# Substitutions in a minibinder against AGR293Cp

The target is AGR293Cp, a protein from the yeast family Saccharomycetaceae, possibly represented here by a single domain. The site is mostly helical, bordered by strands and loops.

Target sequence: MKNTECFVQRTGQRTRLPPLLRTGRSPMLQYNSNSKQLSLDDDVSADEYKASALEANVRQINRLTQALVAESNPNFTPQPTQEATNMIKKMFEAAMQHLQKQRPQDALRGVDLALDMRSKARHPWEAFAFQLQELQMMLRNKTDLELATGRLMDALQDLEMLQGCGMIVADVFVRTADVLLKMSRYEEAKAAAERGLSLEPDHMKLKALHLESVRKLADYNGDI

Starting binder, 82 residues: SEKDKKINKKLVKVLIKYVEFKIESVEEQIKQVESKERKKHLKSIVKRFKNILKLLKEGEPNDELIKKVLEDLVEAKTDLLQ

A model of the two together, with the target as the first chain:
């Protein structure tokens, strides 16, 4: 099962209803005191997107507790390692220098290498608060490079990963709506613009993207 | 057991720092949001993290505390993404 399962479900299924959701009680969390692990007792959530986010967060917390239980150093301090931070920063900066030389494809490959190194170098206790900001910054630059090199599907996937990392801000929805319009996915573009407008109702770019999405959708359906 | 008590104390120390980082991160998000409704939502999430932090700092580091904190933390994190 892939770590991006929650994100992928949002990417292709934002307007879809789950086929068969059972109504019932809220998901029940169980705790194992020997392993310090949480588990979901039943899959009874009425909102599949919330259930997927809950599963992802349970996995993240379980990775944290597993790593802490396994840590044998009695003087352990749960700090981000400066070595990992410096290495990731150096690799990312080197990648972005290719963009300054007007080589966006090389920059993109360099950012991908930096992201891969980050995934191997960051411990779980570093990952949630510190890793989110670092990851958000790297993915935001990656999506700009993907757009500049015409990689629309990759950009969309990474924009939805940004949302899954908690970057629920207007700028992400601006880019998401724009990408979806370029892919002729007009209903989804309209929905993305509307979600961004729920955050910032007076955002001029989102208003323009929403209007364009509505017009393109009407034209596609033969209404105009 | 004595080993289990040492693990729980270590977990509480790490969870305190983790929750402190999370509070700081969400408070920074609040500064960037213009929507009053979104700010209210994020402020409610910060309050939930601060309550978790209080439990961690004041509670006995036993499994009852760890269970409560982990459950509350997962739920607050999940609601943050909404």
């Amino acid at each position: 099962m892939k770590n991006t399962e929650c994100f992928v479900q949002r990417t292709g299924q934002r307007t879809r209803l789950p086929p068969l959701l059972r109504t019932g009680r809220s998901p029940m969390l169980q705790y194992n005191s020997n392993s310090k692990q949480l588990s979901l007792d039943d899959d009874v959530s009425a909102d599949e997107y919330k259930a997927s986010a809950l599963e992802a967060n349970v996995r993240q917390i379980n990775r944290l507790t597993q790593a802490l239980v396994a840590e044998s150093n009695p003087n352990f301090t749960p700090q981000p390692t400066q070595e990992a931070t410096n290495m990731i920063k150096k690799m990312f900066e080197a990648a972005m220098q290719h963009l300054q030389k007007q080589r966006p494809q090389d920059a993109l490959r360099g950012v991908d290498l930096a992201l891969d190194m980050r995934s191997k170098a960051r411990h779980p206790w570093e990952a949630f608060a510190f890793q989110l900001q670092e990851l958000q910054m790297m993915l935001r630059n990656k999506t700009d490079l993907e757009l500049a090199t015409g990689r629309l599907m990759d950009a969309l996937q990474d924009l939805e990963m940004l949302q899954g990392c908690g970057m629920i801000v207007a700028d992400v929805f601006v880019r998401t709506a724009d990408v979806l319009l370029k892919m002729s996915r007009y209903e989804e573009a309209k929905a993305a613009a509307e979600r961004g407008l729920s955050l910032e109702p007076d955002h001029m770019k989102l208003k323009a993207l929403h209007l364009e999405s509505v017009r393109k959708l009407a034209d596609y359906n033969g209404d105009i | 057991s004595e080993k289990d008590k040492k693990i729980n104390k270590k977990l509480v120390k790490v969870l305190i720092k983790y929750v402190e980082f999370k509070i700081e991160s969400v408070e920074e998000q609040i500064k960037q949001v213009e929507s009053k409704e979104r700010k209210k939502h994020l402020k409610s999430i910060v309050k939930r993290f601060k309550n978790i932090l209080k439990l961690l700092k004041e509670g006995e580091p036993n499994d009852e505390l760890i269970k409560k904190v982990l459950e509350d933390l997962v739920e607050a994190k999940t609601d943050l993404l909404q």

Binder helix 1 lies against target Leu68, Pro78 and Phe128, helix 2 reaches Ile168, and helix 3 runs from target Tyr31 past Asn57 to Gly164. All structures and outcomes are computed, and none is confirmed by experiment. Each variant is compared with the baseline, the best design so far, and its substitutions carry forward only where stated.

## L11E + L15F + Y18E + R38P

In helix 1, Leu11 rests against target Lys36, Thr65 and Leu68, Leu15 grazes Leu64, and Tyr18 contacts Phe128. Binder Arg38 lies on target Ile168 and Leu199. Swap in these substitutions and the predicted binding ends up far weaker.

Binder Glu11 forms a salt bridge with target Lys36, but binder Asp4 and Asp63 lose theirs. Phe15 remains marginal, Glu18 and Pro38 disengage, and the binder shifts. Charge on a hydrophobic face and proline in a helix are both plausible causes.

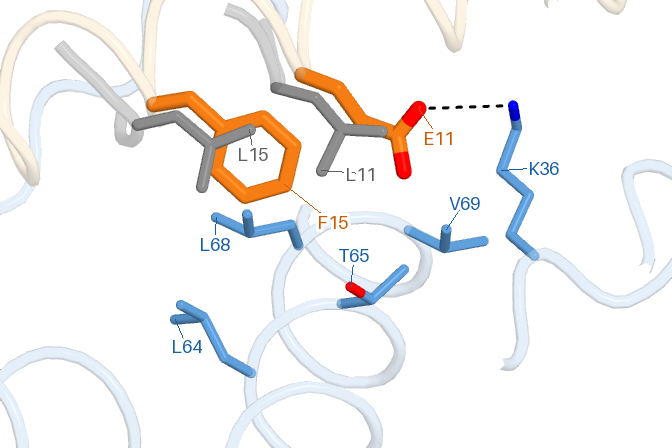
L11E and L15F near target Lys36, Thr65 and Leu68, with old side chains gray, new ones orange and target residues blue. These views use one predicted model apiece and draw its polar contacts as dashes; the text follows the consensus of the predictions, so the two can differ.

## V14F + Y18L

Binder Val14 contacts target Leu68, Phe76 and Pro78, while Tyr18, a helical turn away, meets Phe128. Engineered into the baseline, the pair tightens predicted binding and is carried forward.

The binder shifts, placing Phe14 against target Leu68, Glu71, Pro74 and Phe76, and Leu18 among target Leu64, Leu68, Pro78, Trp125 and Phe128. Leucine may fit this hydrophobic patch better than the larger, more polar tyrosine, although neither substitution is tested alone.

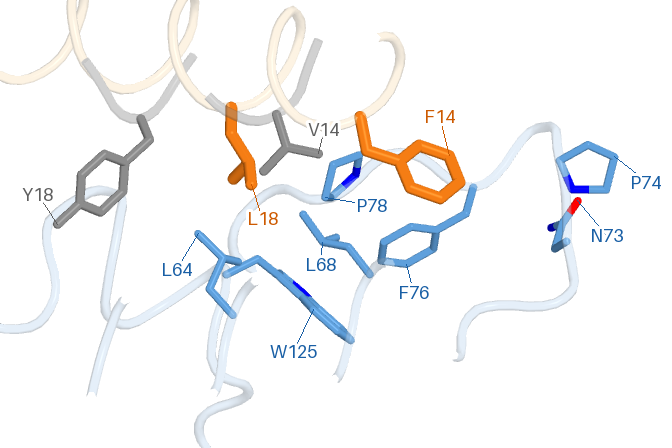
V14F and Y18L with target Leu64, Leu68, Phe76, Pro78 and Trp125.

## F14M

Binder Phe14 sits against target Leu68, Glu71, Pro74 and Phe76. When F14M enters the binder, predicted affinity holds. Methionine keeps these contacts except Pro74, suggesting that a flexible hydrophobic chain can stand in for the ring.

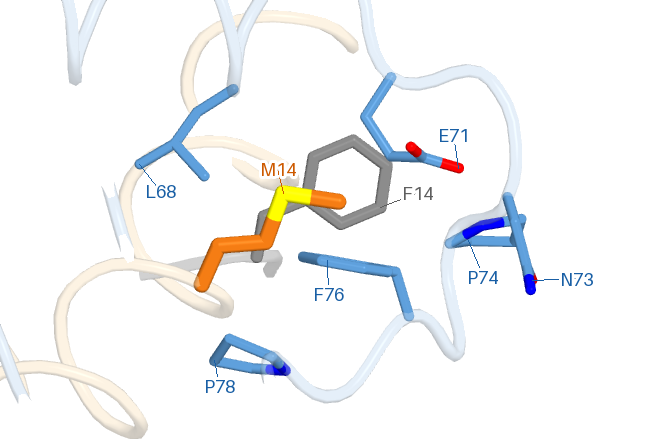
F14M with target Leu68, Glu71, Pro74 and Phe76.

## D63L + L81W

At one end of helix 3, Asp63 hydrogen-bonds to target Tyr31, touches Ser33 and pairs with Lys36. At the other, Leu81 contacts target Cys165. With D63L + L81W included, the binder is predicted to underperform the baseline by a wide margin.

It docks differently, with Leu63 retaining only nonpolar contact with target Tyr31 and Trp81 brushing Tyr49. Lost polar bonds, the bulk of tryptophan, or both could be responsible.

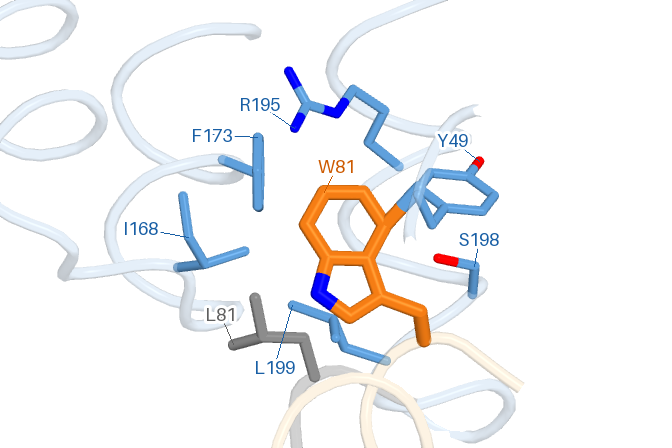
L81W, with the old binder laid onto the new pose, and target Tyr49, Ile168 and Arg195.

## E75Y

Glu75, in binder helix 3, has no stable partner on the target. Swap in E75Y and the design is predicted to bind much like the baseline. The tyrosine reaches target Leu29 and Leu54, but covering these leucines appears to add little.

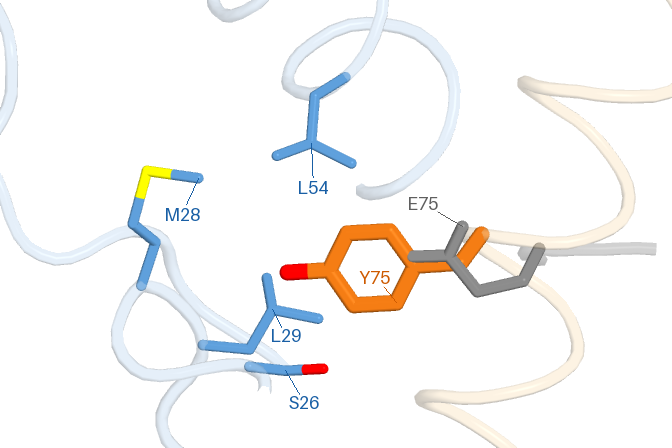
E75Y with target Leu29 and Leu54.

## D4V + E71D

Binder Asp4 forms a salt bridge with target Lys36, and binder Glu71 leans on target Leu29. Engineered into the baseline, D4V + E71D preserves modelled binding. Both new side chains make only glancing contact. The lost bridge seems dispensable, perhaps because binder Asp63 pairs with the same lysine.

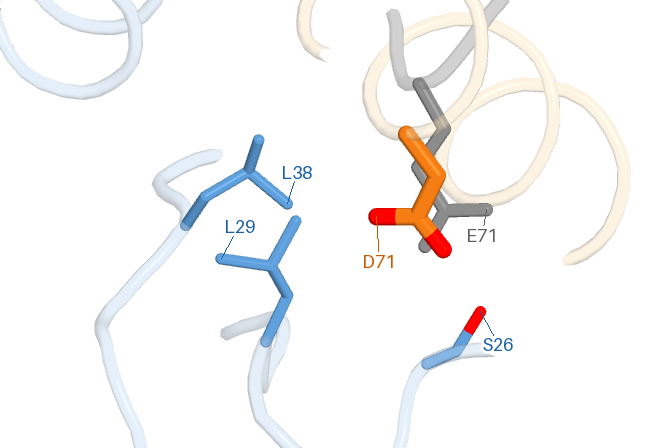
E71D with target Ser26, Leu29 and Leu38.

## D4Q + K17Q + E75F + Q82F

Binder Asp4 pairs with target Lys36, and Lys17 contacts target Pro78 and the Phe76 backbone. Binder Glu75 is unengaged, and the terminal Gln82 skims target Ile168. When these substitutions go in together, computed affinity holds.

Gln4 hydrogen-bonds to target Lys36, and Gln17 keeps only Pro78. Phe75 covers target Leu29 and Leu54, while Phe82 reaches target Leu17. The gains and losses may be small or may cancel.

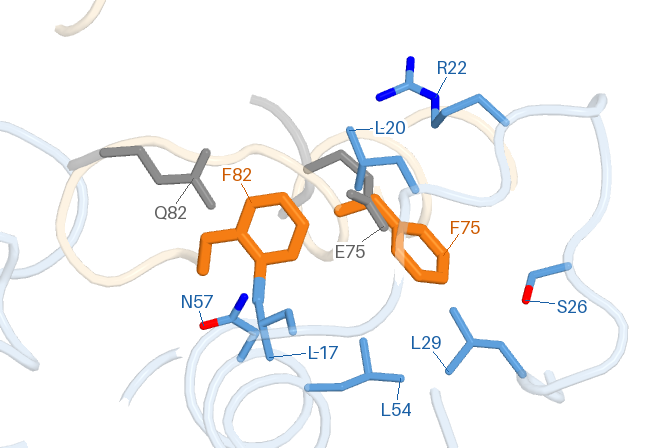
E75F and Q82F with target Leu17, Leu29 and Leu54.

## I7V

Ile7, early in helix 1, touches target Val69. With I7V included, the binder is expected to track the baseline closely. Valine keeps that contact, so the extra carbon of isoleucine appears unnecessary.

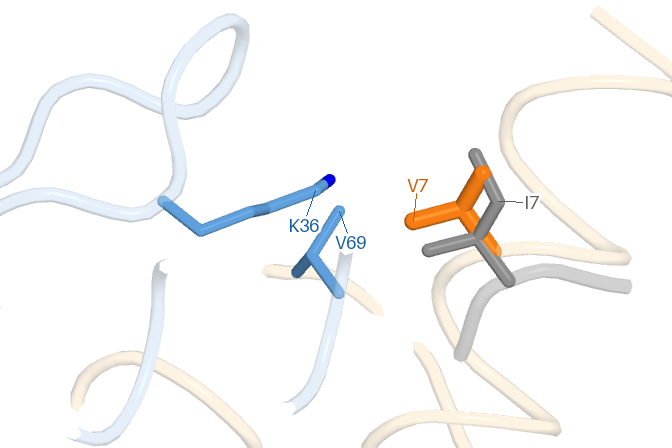
I7V with target Lys36 and Val69.

## L81Q

Leu81, at the end of helix 3, rests on target Cys165. Swap in L81Q and the design ends up a stronger predicted binder, becoming the new baseline.

Gln81 lies against target Gly164 and hydrogen-bonds to its backbone and to Asn57. Neighbouring binder Gln82 gains a backbone hydrogen bond to target Arg195. The glutamine amide probably helps by satisfying polar groups that leucine cannot.

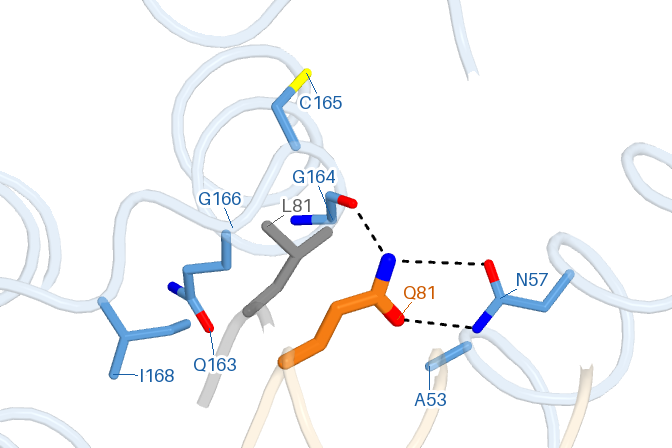
L81Q with target Asn57, Gly164 and Cys165.

## F14I + L15I + F21W + E37K

Binder Phe14 contacts target Leu68, Glu71 and Phe76, and Leu15 also meets Leu68. Binder Phe21 lies on target Pro78, Gln79 and Phe130, while Glu37 grazes Ser198. Built into the baseline, this set preserves predicted binding.

Ile14 contacts target Leu68, Phe76 and Pro78, and Ile15 only brushes Leu68. Binder Trp21 and Lys37 keep their predecessors' partners. The helix 1 changes conserve hydrophobic character, which may explain the tolerance.

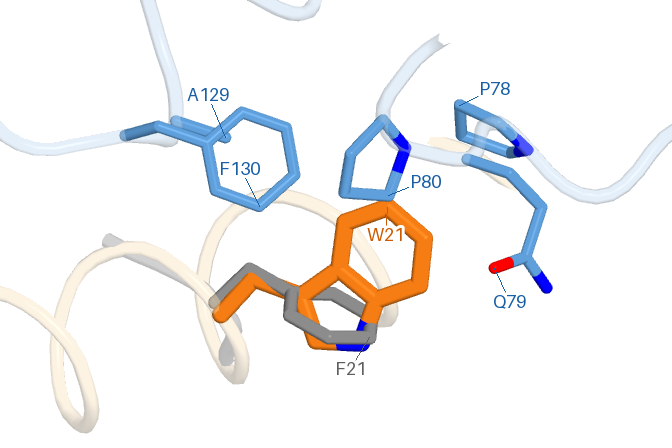
F21W with target Pro78, Gln79 and Phe130.

## L11I + R48K

Binder Leu11 sits among target Lys36, Thr65 and Leu68, whereas Arg48 in helix 2 makes no lasting contact. When L11I + R48K is introduced, predicted affinity falls.

Ile11 loses target Thr65, and nearby binder Asp4, Ile7 and Lys10 lose interactions with target Lys36 or Val69. Since Lys48 also stays off the interface, isoleucine's branching near the backbone is the likelier cause, though it is not isolated.

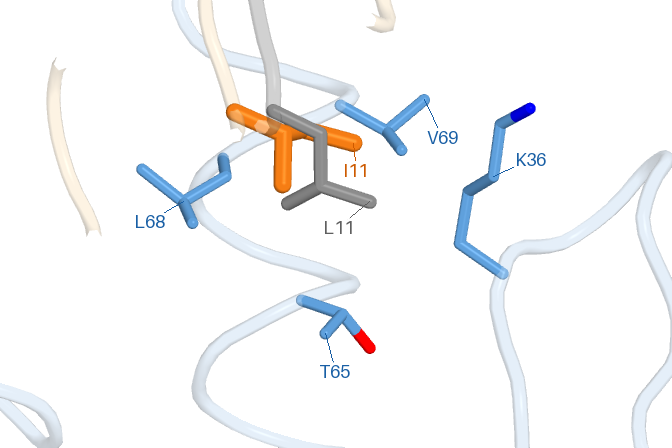
L11I with target Lys36, Thr65 and Leu68.

## K13N + L18W

Binder Lys13 skims target Pro74, and Leu18 nestles among target Leu64, Leu68, Phe76, Pro78, Trp125 and Phe128. As long as K13N + L18W is included, the binder is expected to underperform the baseline.

Asn13 has no stable contact. Trp18 gains target Ala129 and a hydrogen bond to the Trp125 backbone but gives up Leu68 and Phe76. Binder Lys17, Phe21 and Lys22 also lose contacts, suggesting that the large ring disturbs its neighbours, although K13N may contribute.

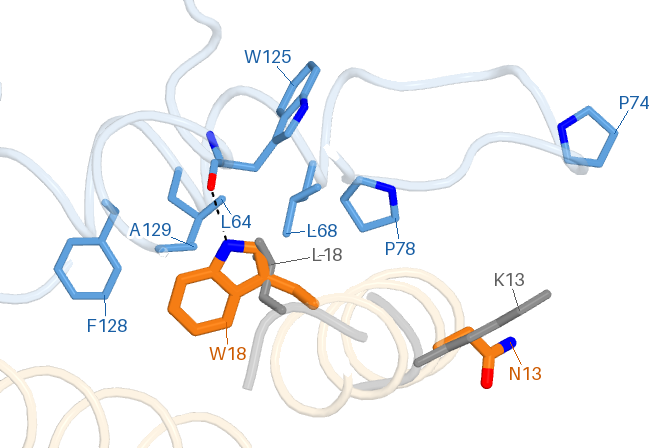
L18W and K13N with target Leu64, Pro74, Trp125 and Phe128.

## E75L

Binder Glu75 now lightly touches target Leu29. Swap in E75L and modelled binding ends up about the same. Leucine just reaches target Leu29 and Leu54, and, like the aromatic replacements, suggests that hydrophobicity here offers little.

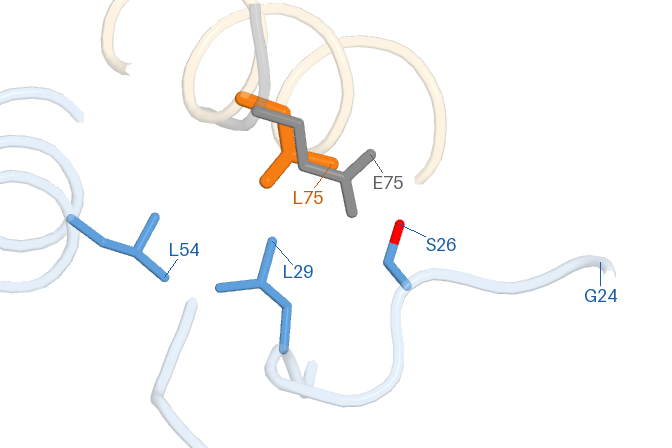
E75L with target Ser26, Leu29 and Leu54.

## K10R

Lys10 in helix 1 lies against target Val69 and hydrogen-bonds to the backbone there and at target Glu71. Engineered into the baseline, K10R preserves computed binding. Arginine only skirts target Val69, Glu71, Ser72 and Pro74. The contacts do not explain why losing the hydrogen bonds costs so little.

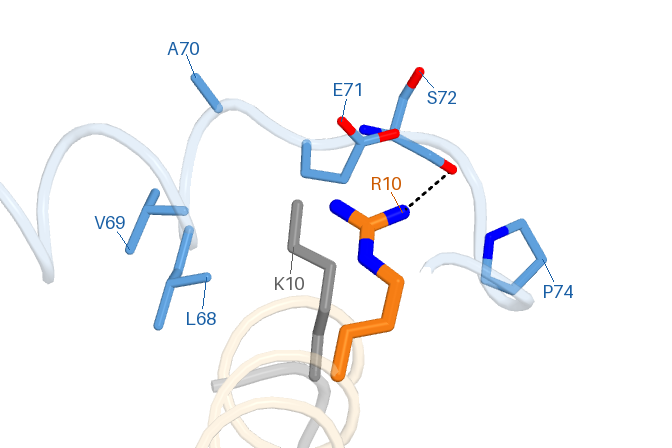
K10R with target Val69, Glu71, Ser72 and Pro74.

## E37D + D63E

Binder Glu37 grazes target Ser198, and Asp63 engages target Tyr31, Ser33 and Lys36. When both acids are exchanged, predicted affinity holds. Asp37 falls out of contact, but Glu63 keeps the hydrogen bond to target Tyr31 and the salt bridge to Lys36. The carboxylate likely matters more than chain length.

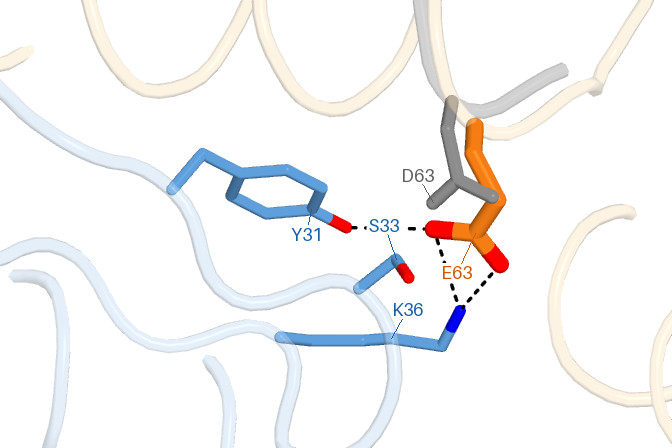
D63E with target Tyr31, Ser33 and Lys36.

## F14V + Q29L + E34K + L80V

Binder Phe14 contacts target Leu68, Glu71 and Phe76, and Gln29 in helix 1 brushes target Gly166. Binder Glu34, in a loop, and Leu80, in helix 3, lack steady partners. With these substitutions included, the binder is predicted to outbind the baseline, and all are kept.

Val14 touches target Leu68 and Pro78. Binder Leu29 settles on target Gly166, which Val80 also grazes, and Lys34 meets target Glu200. Reversing the charge near Glu200 and adding nonpolar contact at Gly166 may both help, but their effects cannot be separated.

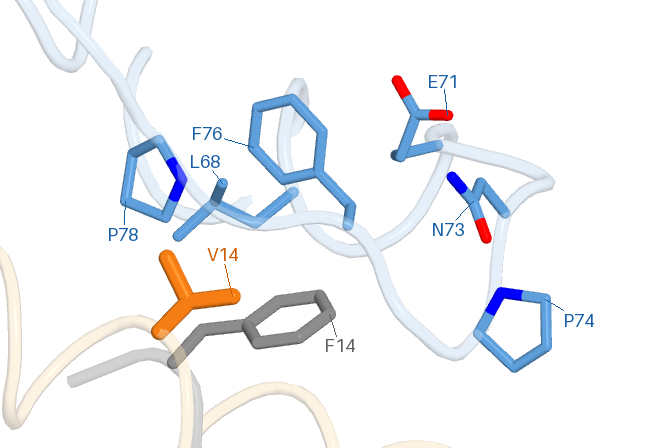
F14V with target Leu68, Phe76 and Pro78.

## The final design and what the predictions favor

The best design carries Y18L + Q29L + E34K + L80V + L81Q, with position 14 back at valine. Its interface is confidently modelled, and its predicted binding is far better than that of the starting design.

Final sequence: SEKDKKINKKLVKVLIKLVEFKIESVEELIKQVKSKERKKHLKSIVKRFKNILKLLKEGEPNDELIKKVLEDLVEAKTDVQQ

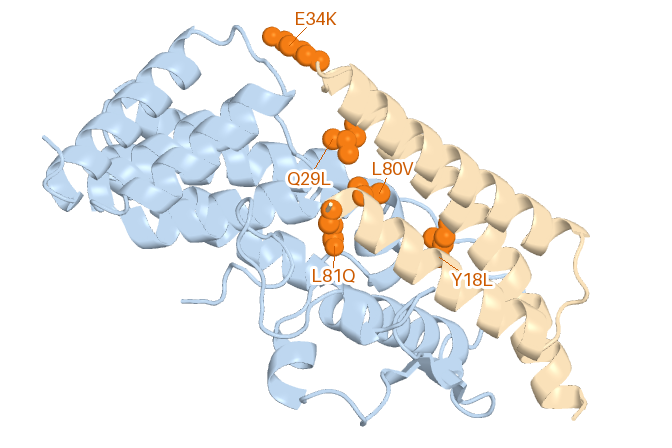
The final complex, with the target pale blue, the binder pale orange and side chains that differ from the start as orange spheres.

On binder helix 1, the predictions favor a hydrophobic face: leucine at 11 against target Leu68, and leucine at 18 among target Leu64, Pro78 and Trp125. Binder position 14 accepts several hydrophobic side chains, and 21 accepts phenylalanine or tryptophan.

On helix 3, they favor polar anchors flanking binder Leu70 and Val74, which cover target Ile61 but are never varied. An acid at 63 serves target Tyr31 and Lys36, and glutamine at 81 bonds to target Asn57 and Gly164, the only gain traced to a single substitution. Leucine at binder position 29 and lysine at 34 are supported only as part of a group.

Hydrophobic residues at binder position 75 bring no predicted benefit. The changes to avoid, each seen only in combination, are acids at 11 or 18, isoleucine at 11, tryptophan at 18 or 81, proline at 38 and loss of the acid at 63.